How a small helical binder meets a UrcA family protein, one mutant at a time

The target is a UrcA family protein from the Rhizobium/Agrobacterium group, and the sequence shown may be one domain of it. The binder is a minibinder of 82 residues.

Target sequence: MKTMVTIALGVSRLKLKPMMLPVVGFGVAFMAANAQADQLHFNLRLTVHDYARLVASSRACDTPLVPEGLKQSILDVIRMDANLDDEAIAKTMDAAVRKQRRGMPGCSRATIEVARANLNRDLTALKYSVDNQ

Starting binder sequence: DKKDEILDLFFELDDLVFSNPADHIKEIAKEFERLQKKIKDLEKSSSSPSPKSFVRPMRPRIEKLIADLQKLLEAEKKEEEE

In silico complex, binder last:
């Protein structure tokens, strides 16, 4: 039933109707700007979460599985956007690591690999979001 | 706001999936249904394209989490059968 799981889990059959009229003028430009802000917010929250999972899960294994300078490289991307508070985000990243470490059940290589893959995806999306602000 | 509530729920669900998911399987199933409902409600309540820009990137992340759950449960089942 592998196909049914994918369908059942909120795959909206978005009927992309051409009747989403070409709204001209101000409304279209305003919606595009809001969509870009939503994407930045979404990608930033994902990045913080997956960063914290990678760091916490790596510490639970007592191995140096976190790339050196990872936090700094994420903050460098964040600093490219003058509207983002990199100091506040850095504190949030540290707090998220502590929270996830306290809740970590133990060493799991599956958790590390999932967090690494998701973080790499998040960073690509974050860089795109920052570049398009 | 509703988008932040959906993200909060997704992260709670993600934490459950990676914290001995077999012990929480009924709760995980209920939370997936709850997440799906919140996304549907967001899509229904909006007359703007903003929900689509949020739902579109969320869908593959939810599908990935479901795949990871199935993989972890299969691994736990094989371990128990030994």
């Amino acid at each position: 039933m592998k196909t049914m799981v994918t369908i059942a889990l909120g795959v909206s059959r978005l009927k992309l109707k051409p009747m989403m009229l070409p709204v001209v003028g101000f409304g279209v430009a305003f919606m595009a700007a809001n969509a870009q802000a939503d994407q930045l917010h979404f990608n930033l929250r994902l990045t913080v979460h997956d960063y914290a999972r990678l760091v916490a899960s790596s510490r639970a294994c007592d191995t140096p599985l976190v790339p050196e300078g990872l936090k700094q490289s994420i903050l460098d991307v964040i600093r490219m956007d003058a509207n983002l508070d990199d100091e506040a985000i850095a504190k949030t990243m540290d707090a998220a690591v502590r929270k996830q470490r306290r809740g970590m059940p133990g060493c799991s290589r599956a958790t590390i690999e999932v967090a690494r893959a998701n973080l790499n995806r998040d960073l690509t999306a974050l860089k795109y979001s920052v570049d398009n602000q | 706001d509703k988008k932040d509530e959906i993200l909060d729920l997704f992260f709670e669900l993600d934490d459950l999936v990676f914290s001995n998911p077999a012990d929480h399987i009924k709760e995980i199933a209920k939370e997936f249904e709850r997440l799906q409902k919140k996304i549907k409600d967001l899509e229904k309540s909006s007359s703007s394209p903003s929900p689509k820009s949020f739902v579109r990137p969320m869908r593959p992340r939810i599908e990935k989490l479901i795949a990871d759950l199935q993989k972890l449960l299969e691994a736990e089942k094989k371990e128990e059968e030994e």

The starting design lays two of its helices, the first and the third, across the target. Helix 1 is rich in acid: binder Asp4 and Asp8 pair with target Arg45, and Asp14 and Asp15 with target Arg53. Lys3 pairs with target Asp38, while Phe11 rests against target Arg45, Leu46 and His49. On helix 3, binder Phe54, Pro57 and Met58 gather around target Phe42. Arg61 forms salt bridges with target Asp50 and Asp122, though it also sits near the like-charged Arg121. Further along, Asp68 touches target Val114 and Leu72 touches Ala110.

All structures and binding effects here are presumably reasonable guesses from a structure prediction model, not measurements. The best design so far is called the incumbent; a mutant takes its place only when its predicted binding is better.

Tell me if Asp8Pro, in binder helix 1, compromises predicted binding.
Result: Yes, it is badly compromised in the model, and the incumbent stays. Asp8 forms a salt bridge with target Arg45; with Pro8 the model finds no placement it can trust. Proline is uncharged and tends to disrupt helices, which probably explains the loss.

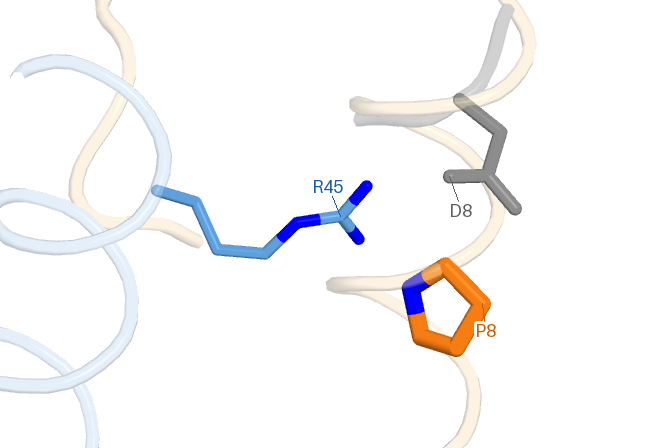
Close-up of Asp8Pro near target Arg45, with the old side chain gray, the new one orange and the target blue, the mutant laid onto the earlier pose. Here and below, any dashes link polar atoms that lie close in one sampled model; the description keeps to bonds found in a majority of the models.

Quick sanity check on Asp4Asn in helix 1 plus Ile66Val in helix 3: predicted gain, loss, or wash?
Result: Loss, and a large one by prediction; the incumbent stays. Asp4 hydrogen-bonds to target His41 and pairs with Arg45, whereas Asn4 keeps only a hydrogen bond to Arg45. Ile66 has no lasting target contact, and Val66 merely grazes Met19. The binder also settles in a different place. Neutral Asn cannot form the salt bridge, a likely part of the problem, but the two replacements are not separated.

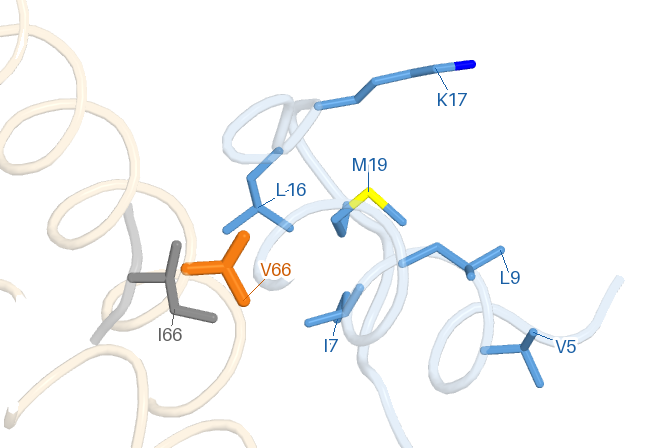
Close-up of Ile66Val with target Val5, Ile7, Leu9, Leu16, Lys17 and Met19.

Is Phe11Gln in helix 1, combined with Arg61Val in helix 3, likely to make the binder stickier toward the target?
Result: No, it is predicted to be far less sticky, so the incumbent remains. Phe11 covers target Arg45, Leu46 and His49; Arg61 touches Leu46 and Asn118 and pairs with Asp50 and Asp122. Neither new side chain has a reliable modelled position. The mutant gives up an aromatic ring and a positive charge together, and either loss could plausibly matter.

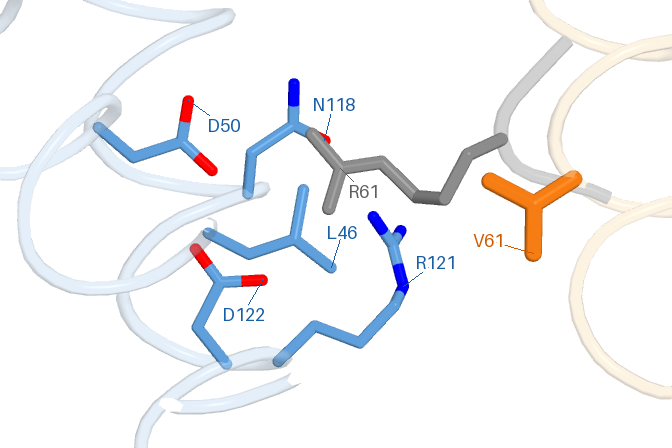
Close-up of Arg61Val, laid onto the earlier pose, with target Leu46, Asp50, Asn118, Arg121 and Asp122.

Tell me if Phe11Leu in helix 1 with Ser50Asn in helix 3 compromises predicted binding.
Result: It doesn't; the model expects stronger binding, and this mutant becomes the incumbent. Leu11 keeps only the His49 part of Phe11's contacts. Ser50 just brushes target Asp38, while Asn50 rests against Asn34. As the binder shifts, Phe10 reaches target Leu46 and Asp15 hydrogen-bonds to Gln100. Perhaps the smaller nonpolar Leu11 fits more easily, but the pair cannot be split.

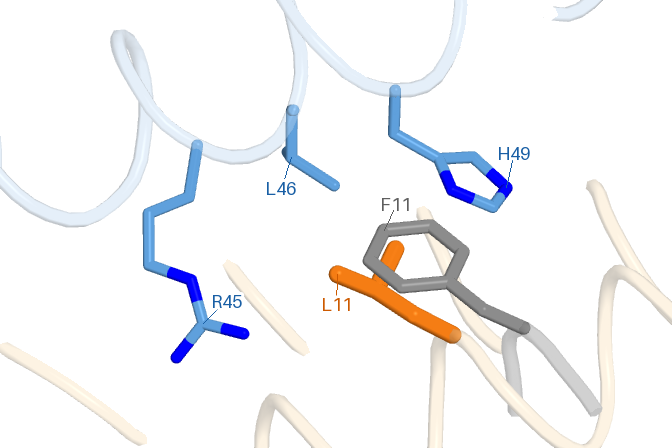
Close-up of Phe11Leu with target Arg45, Leu46 and His49.

Quick sanity check on Asn50His and Asp68Gln, both in helix 3: predicted gain, loss, or wash?
Result: Loss, by prediction; the incumbent stays. Asn50 lies against target Asn34, but His50 finds no stable partner. Asp68 touches Val114 and hydrogen-bonds to Asn118; Gln68 only skims Val114. The shifted binder also loses Asn20 against Pro105, the Lys64 hydrogen bond to Asn118 and the Lys71 salt bridge with Glu113. These losses fit the result without showing which replacement causes it.

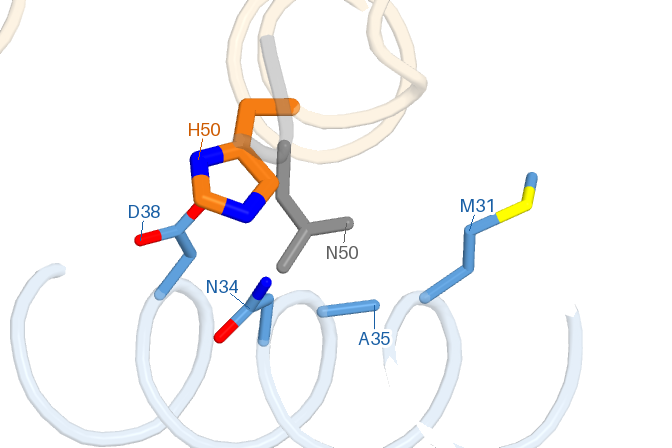
Close-up of Asn50His with target Met31, Asn34, Ala35 and Asp38.

Is Leu11Phe with Asp14Glu, both in helix 1, likely to make the binder stickier toward the target?
Result: No, likely less sticky in the model, and the incumbent stays. Phe11 regains target Arg45 and Leu46 while keeping His49, so more contact does not bring better predicted binding. Glu14 keeps Asp14's hydrogen bond to His49 and its closeness to like-charged Asp50, but loses the salt bridge with Arg53. Glu is longer than Asp, which may place its charge less well.

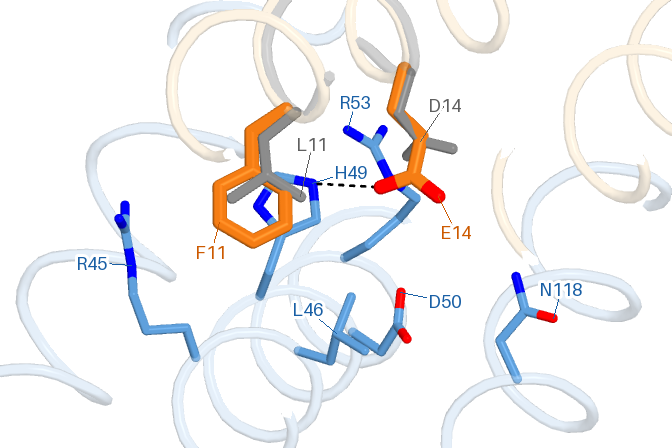
Close-up of Asp14Glu and Leu11Phe, the old binder laid onto the new pose, with target Arg45, Leu46, His49, Asp50, Arg53 and Asn118.

Tell me if Pro57His with Arg61Lys, both in helix 3, compromises predicted binding.
Result: No, predicted binding is intact, about level with the incumbent, which is kept. Pro57 touches target Phe42; His57 touches Gln39 instead. Arg61 gives up Asn118 and its salt bridge with Asp50, while Lys61 holds Leu46 and adds Phe42. Lys keeps the positive charge, which may help explain why little is lost.

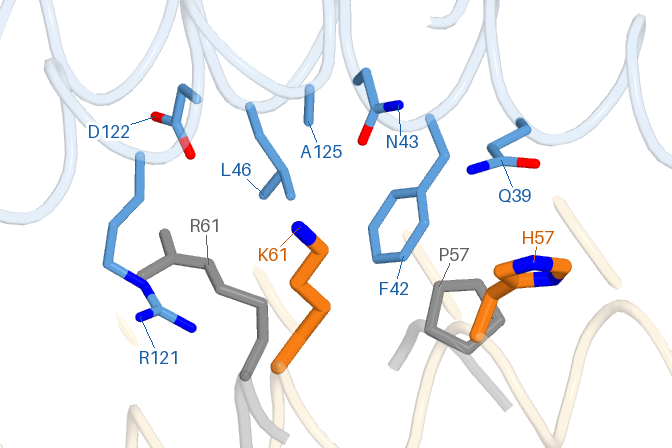
Close-up of Arg61Lys and Pro57His with target Gln39, Phe42, Asn43, Leu46, Arg121, Asp122 and Ala125.

Quick sanity check on Pro57Arg alone, in helix 3: predicted gain, loss, or wash?
Result: Gain, by prediction, and Arg57 is carried forward in the new incumbent. Pro57 meets only target Phe42, while Arg57 meets both Phe42 and Gln39. Elsewhere, Asp15 gains a hydrogen bond to His49 and Arg61 now touches Phe42. Arginine's longer side chain probably lets it cover both neighbors.

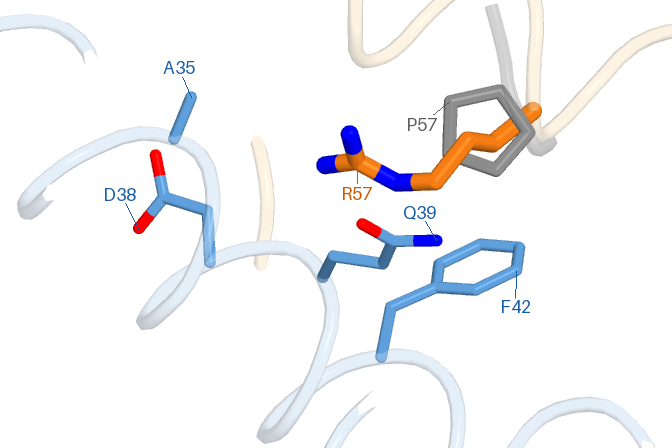
Close-up of Pro57Arg with target Ala35, Asp38, Gln39 and Phe42.

Is Phe54His, in helix 3, likely to make the binder stickier toward the target?
Result: No, it is predicted to be far less sticky; the incumbent stays. Phe54 lies against target Phe42, but the model cannot place His54 with any assurance. Histidine is smaller and more polar, so it is probably a poorer partner for that aromatic side chain.

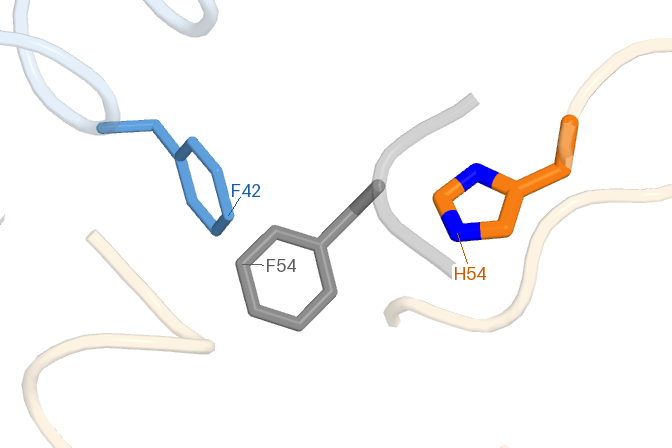
Close-up of Phe54His, laid onto the earlier pose, with target Phe42.

Tell me if Asp15Glu in helix 1 with Leu72Ser in helix 3 compromises predicted binding.
Result: Yes, severely in the model, and the incumbent stays. Asp15 pairs with target Arg53 and hydrogen-bonds to His49 and Gln100; Leu72 covers Ala110. Both new side chains lack a dependable modelled position. Glu15 keeps the charge on a longer side chain, while Ser72 swaps a nonpolar group for a small polar one. Either could be at fault.

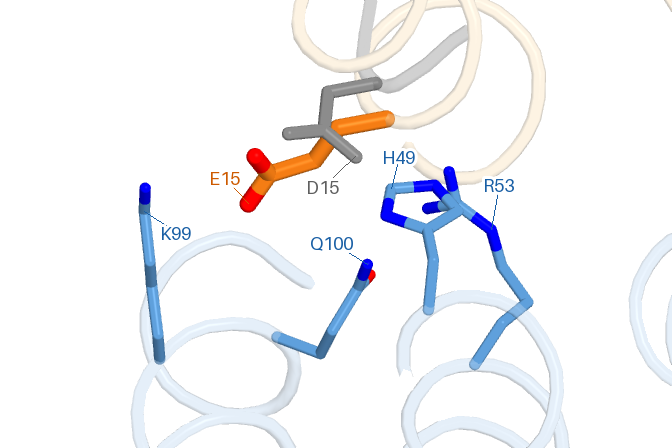
Close-up of Asp15Glu, laid onto the earlier pose, with target His49, Arg53, Lys99 and Gln100.

Quick sanity check on Asn20His in a loop plus Asn50Glu in helix 3: predicted gain, loss, or wash?
Result: Gain, by prediction, and both replacements enter the new incumbent. His20 touches target Pro105, just as Asn20 does. Asn50 only brushes Asn34 and Ala35, while Glu50 sits near Asp38, a like charge that should not help. Lys64 gains contact with Arg121, and Asp15 loses its hydrogen bond to His49. The contacts do not really explain the improvement.

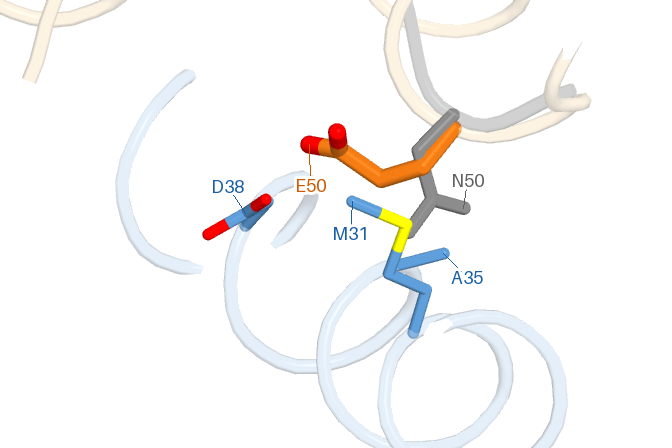
Close-up of Asn50Glu, the old binder laid onto the new pose, with target Met31, Ala35 and Asp38.

Is Phe54His with Lys64Gln, both in helix 3, likely to make the binder stickier toward the target?
Result: No, far less sticky by prediction, and the incumbent stays. Phe54 loses target Phe42, and Lys64 loses its hydrogen bond to Asn118 and its contact with Arg121. Neither His54 nor Gln64 finds a lasting partner, and the binder sits differently. Swapping Phe for the more polar His probably contributes, as it does alone; the part played by Gln64 is unclear.

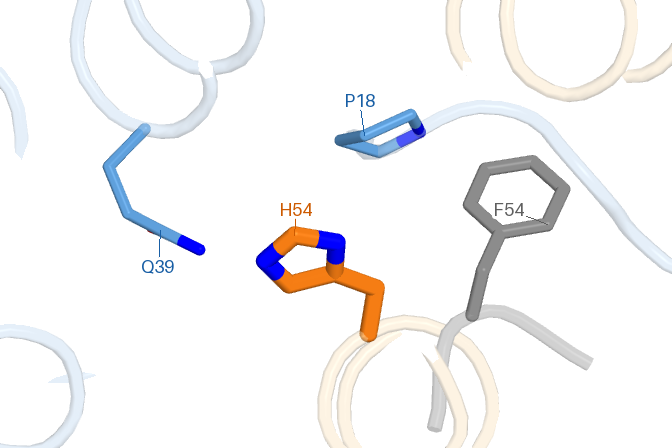
Close-up of Phe54His, the old binder laid onto the new pose, with target Pro18 and Gln39.

Tell me if Lys64Trp with Asp68Phe, both in helix 3, compromises predicted binding.
Result: Yes, heavily in the model; the incumbent stays. Lys64 and Asp68 both hydrogen-bond to target Asn118, and both bonds vanish. Trp64 moves onto Val114, while Phe68 touches nothing steadily. Arg57 also leaves Gln39 and Phe42, and Phe10 leaves Leu46. Two bulky aromatics probably suit this partly polar patch poorly.

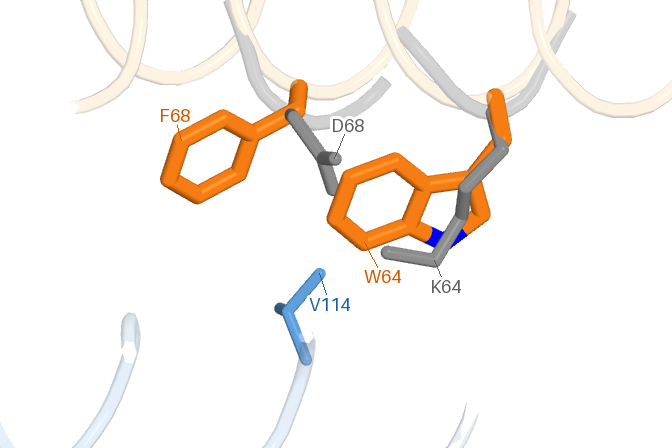
Close-up of Lys64Trp and Asp68Phe, the old binder laid onto the new pose, with target Val114.

Quick sanity check on Lys3Arg plus Asp14Tyr, both in helix 1: predicted gain, loss, or wash?
Result: Loss, and a large one by prediction, so the incumbent stays. Arg3 keeps the salt bridge with target Asp38. Tyr14 touches His49 and Asp50 and hydrogen-bonds to Asp50 and Asn118, but gives up Asp14's salt bridge with Arg53. Tyrosine lacks the negative charge Arg53 favors, a likely cost that the new contacts do not appear to repay.

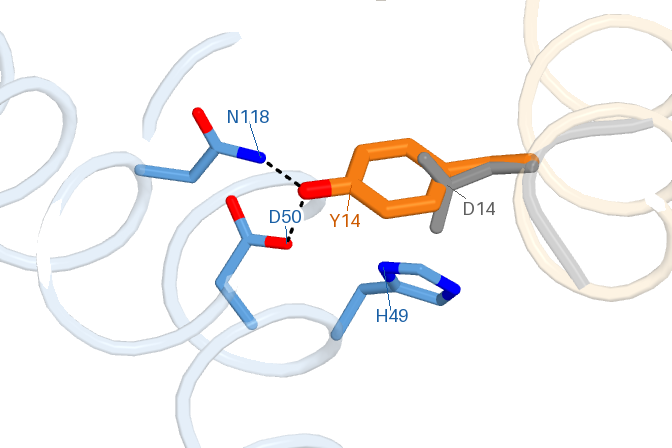
Close-up of Asp14Tyr, the old binder laid onto the new pose, with target His49, Asp50 and Asn118.

Is Asp15Gln in helix 1 with Asp68His in helix 3 likely to make the binder stickier toward the target?
Result: No, far less sticky by prediction; the incumbent stays. Asp15 pairs with target Arg53 and hydrogen-bonds to Gln100, whereas Gln15 only skims Arg53 and Lys99. His68 still touches Val114 but loses the hydrogen bond to Asn118. Removing the charge at position 15 probably hurts, though the replacements are not tested apart.

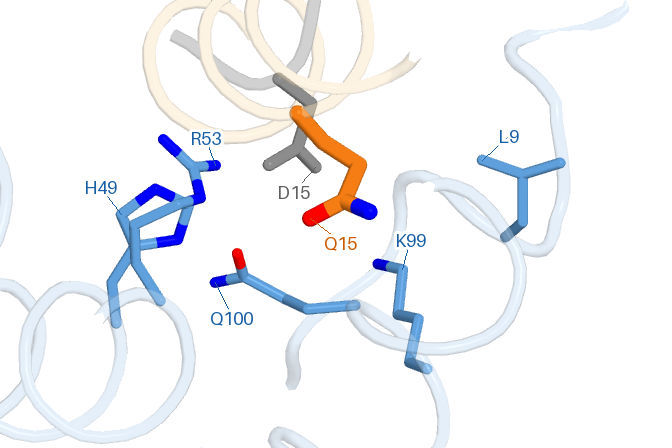
Close-up of Asp15Gln with target Leu9, His49, Arg53, Lys99 and Gln100.

Tell me if Leu11Tyr in helix 1 with Arg61Ile in helix 3 compromises predicted binding.
Result: Yes, predicted binding is compromised, and the incumbent stays. Tyr11 touches target Arg45, Leu46 and His49, and its side chain hydrogen-bonds to the backbone of Leu46. Ile61 keeps Phe42 and Leu46 but loses Arg121 and the salt bridge with Asp122. Phe10 also leaves Leu46. The missing positive charge at position 61 may outweigh what Tyr11 adds.

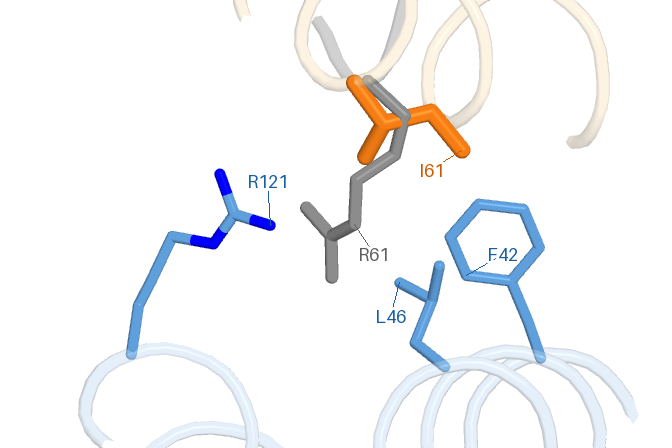
Close-up of Arg61Ile, the old binder laid onto the new pose, with target Phe42, Leu46 and Arg121.

The overall best is therefore the mutant that brought in His20 and Glu50, on top of Leu11 and Arg57. Its predicted binding is far better than the starting design's, and its modelled interface is confident.

Final binder sequence: DKKDEILDLFLELDDLVFSHPADHIKEIAKEFERLQKKIKDLEKSSSSPEPKSFVRRMRPRIEKLIADLQKLLEAEKKEEEE

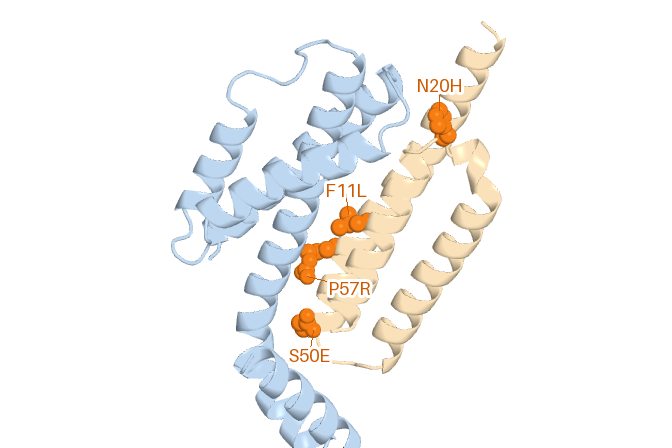
The whole final complex, target pale blue and binder pale orange, with the side chains that differ from the start as orange spheres.

What does this target want from a binder? Along helix 1, the predictions favor negative charge facing target Arg45 and Arg53: Asp at 4, 8, 14 and 15. Proline at 8 fails on its own; the changes at 4, 14 and 15 also fare worse, but always with a partner. Position 3 calls for a positive charge near target Asp38. At 11, Leu appears in the best designs, while Phe and Tyr touch more yet fare worse in company, so contact alone is a poor guide.

On helix 3, the predictions favor an aromatic Phe at 54 against target Phe42, and His there is best avoided. A long Arg at 57, covering Gln39 and Phe42, is the clearest single gain. Position 61 seems to need a positive charge: Lys is tolerated, while Val and Ile appear only in weaker mutants. Lys64 and Asp68 serve target Asn118, and Leu72 offers a nonpolar face to Ala110; their replacements all fare worse, though never alone. His20 and Glu50 arrive together in a better design, so their separate worth stays open.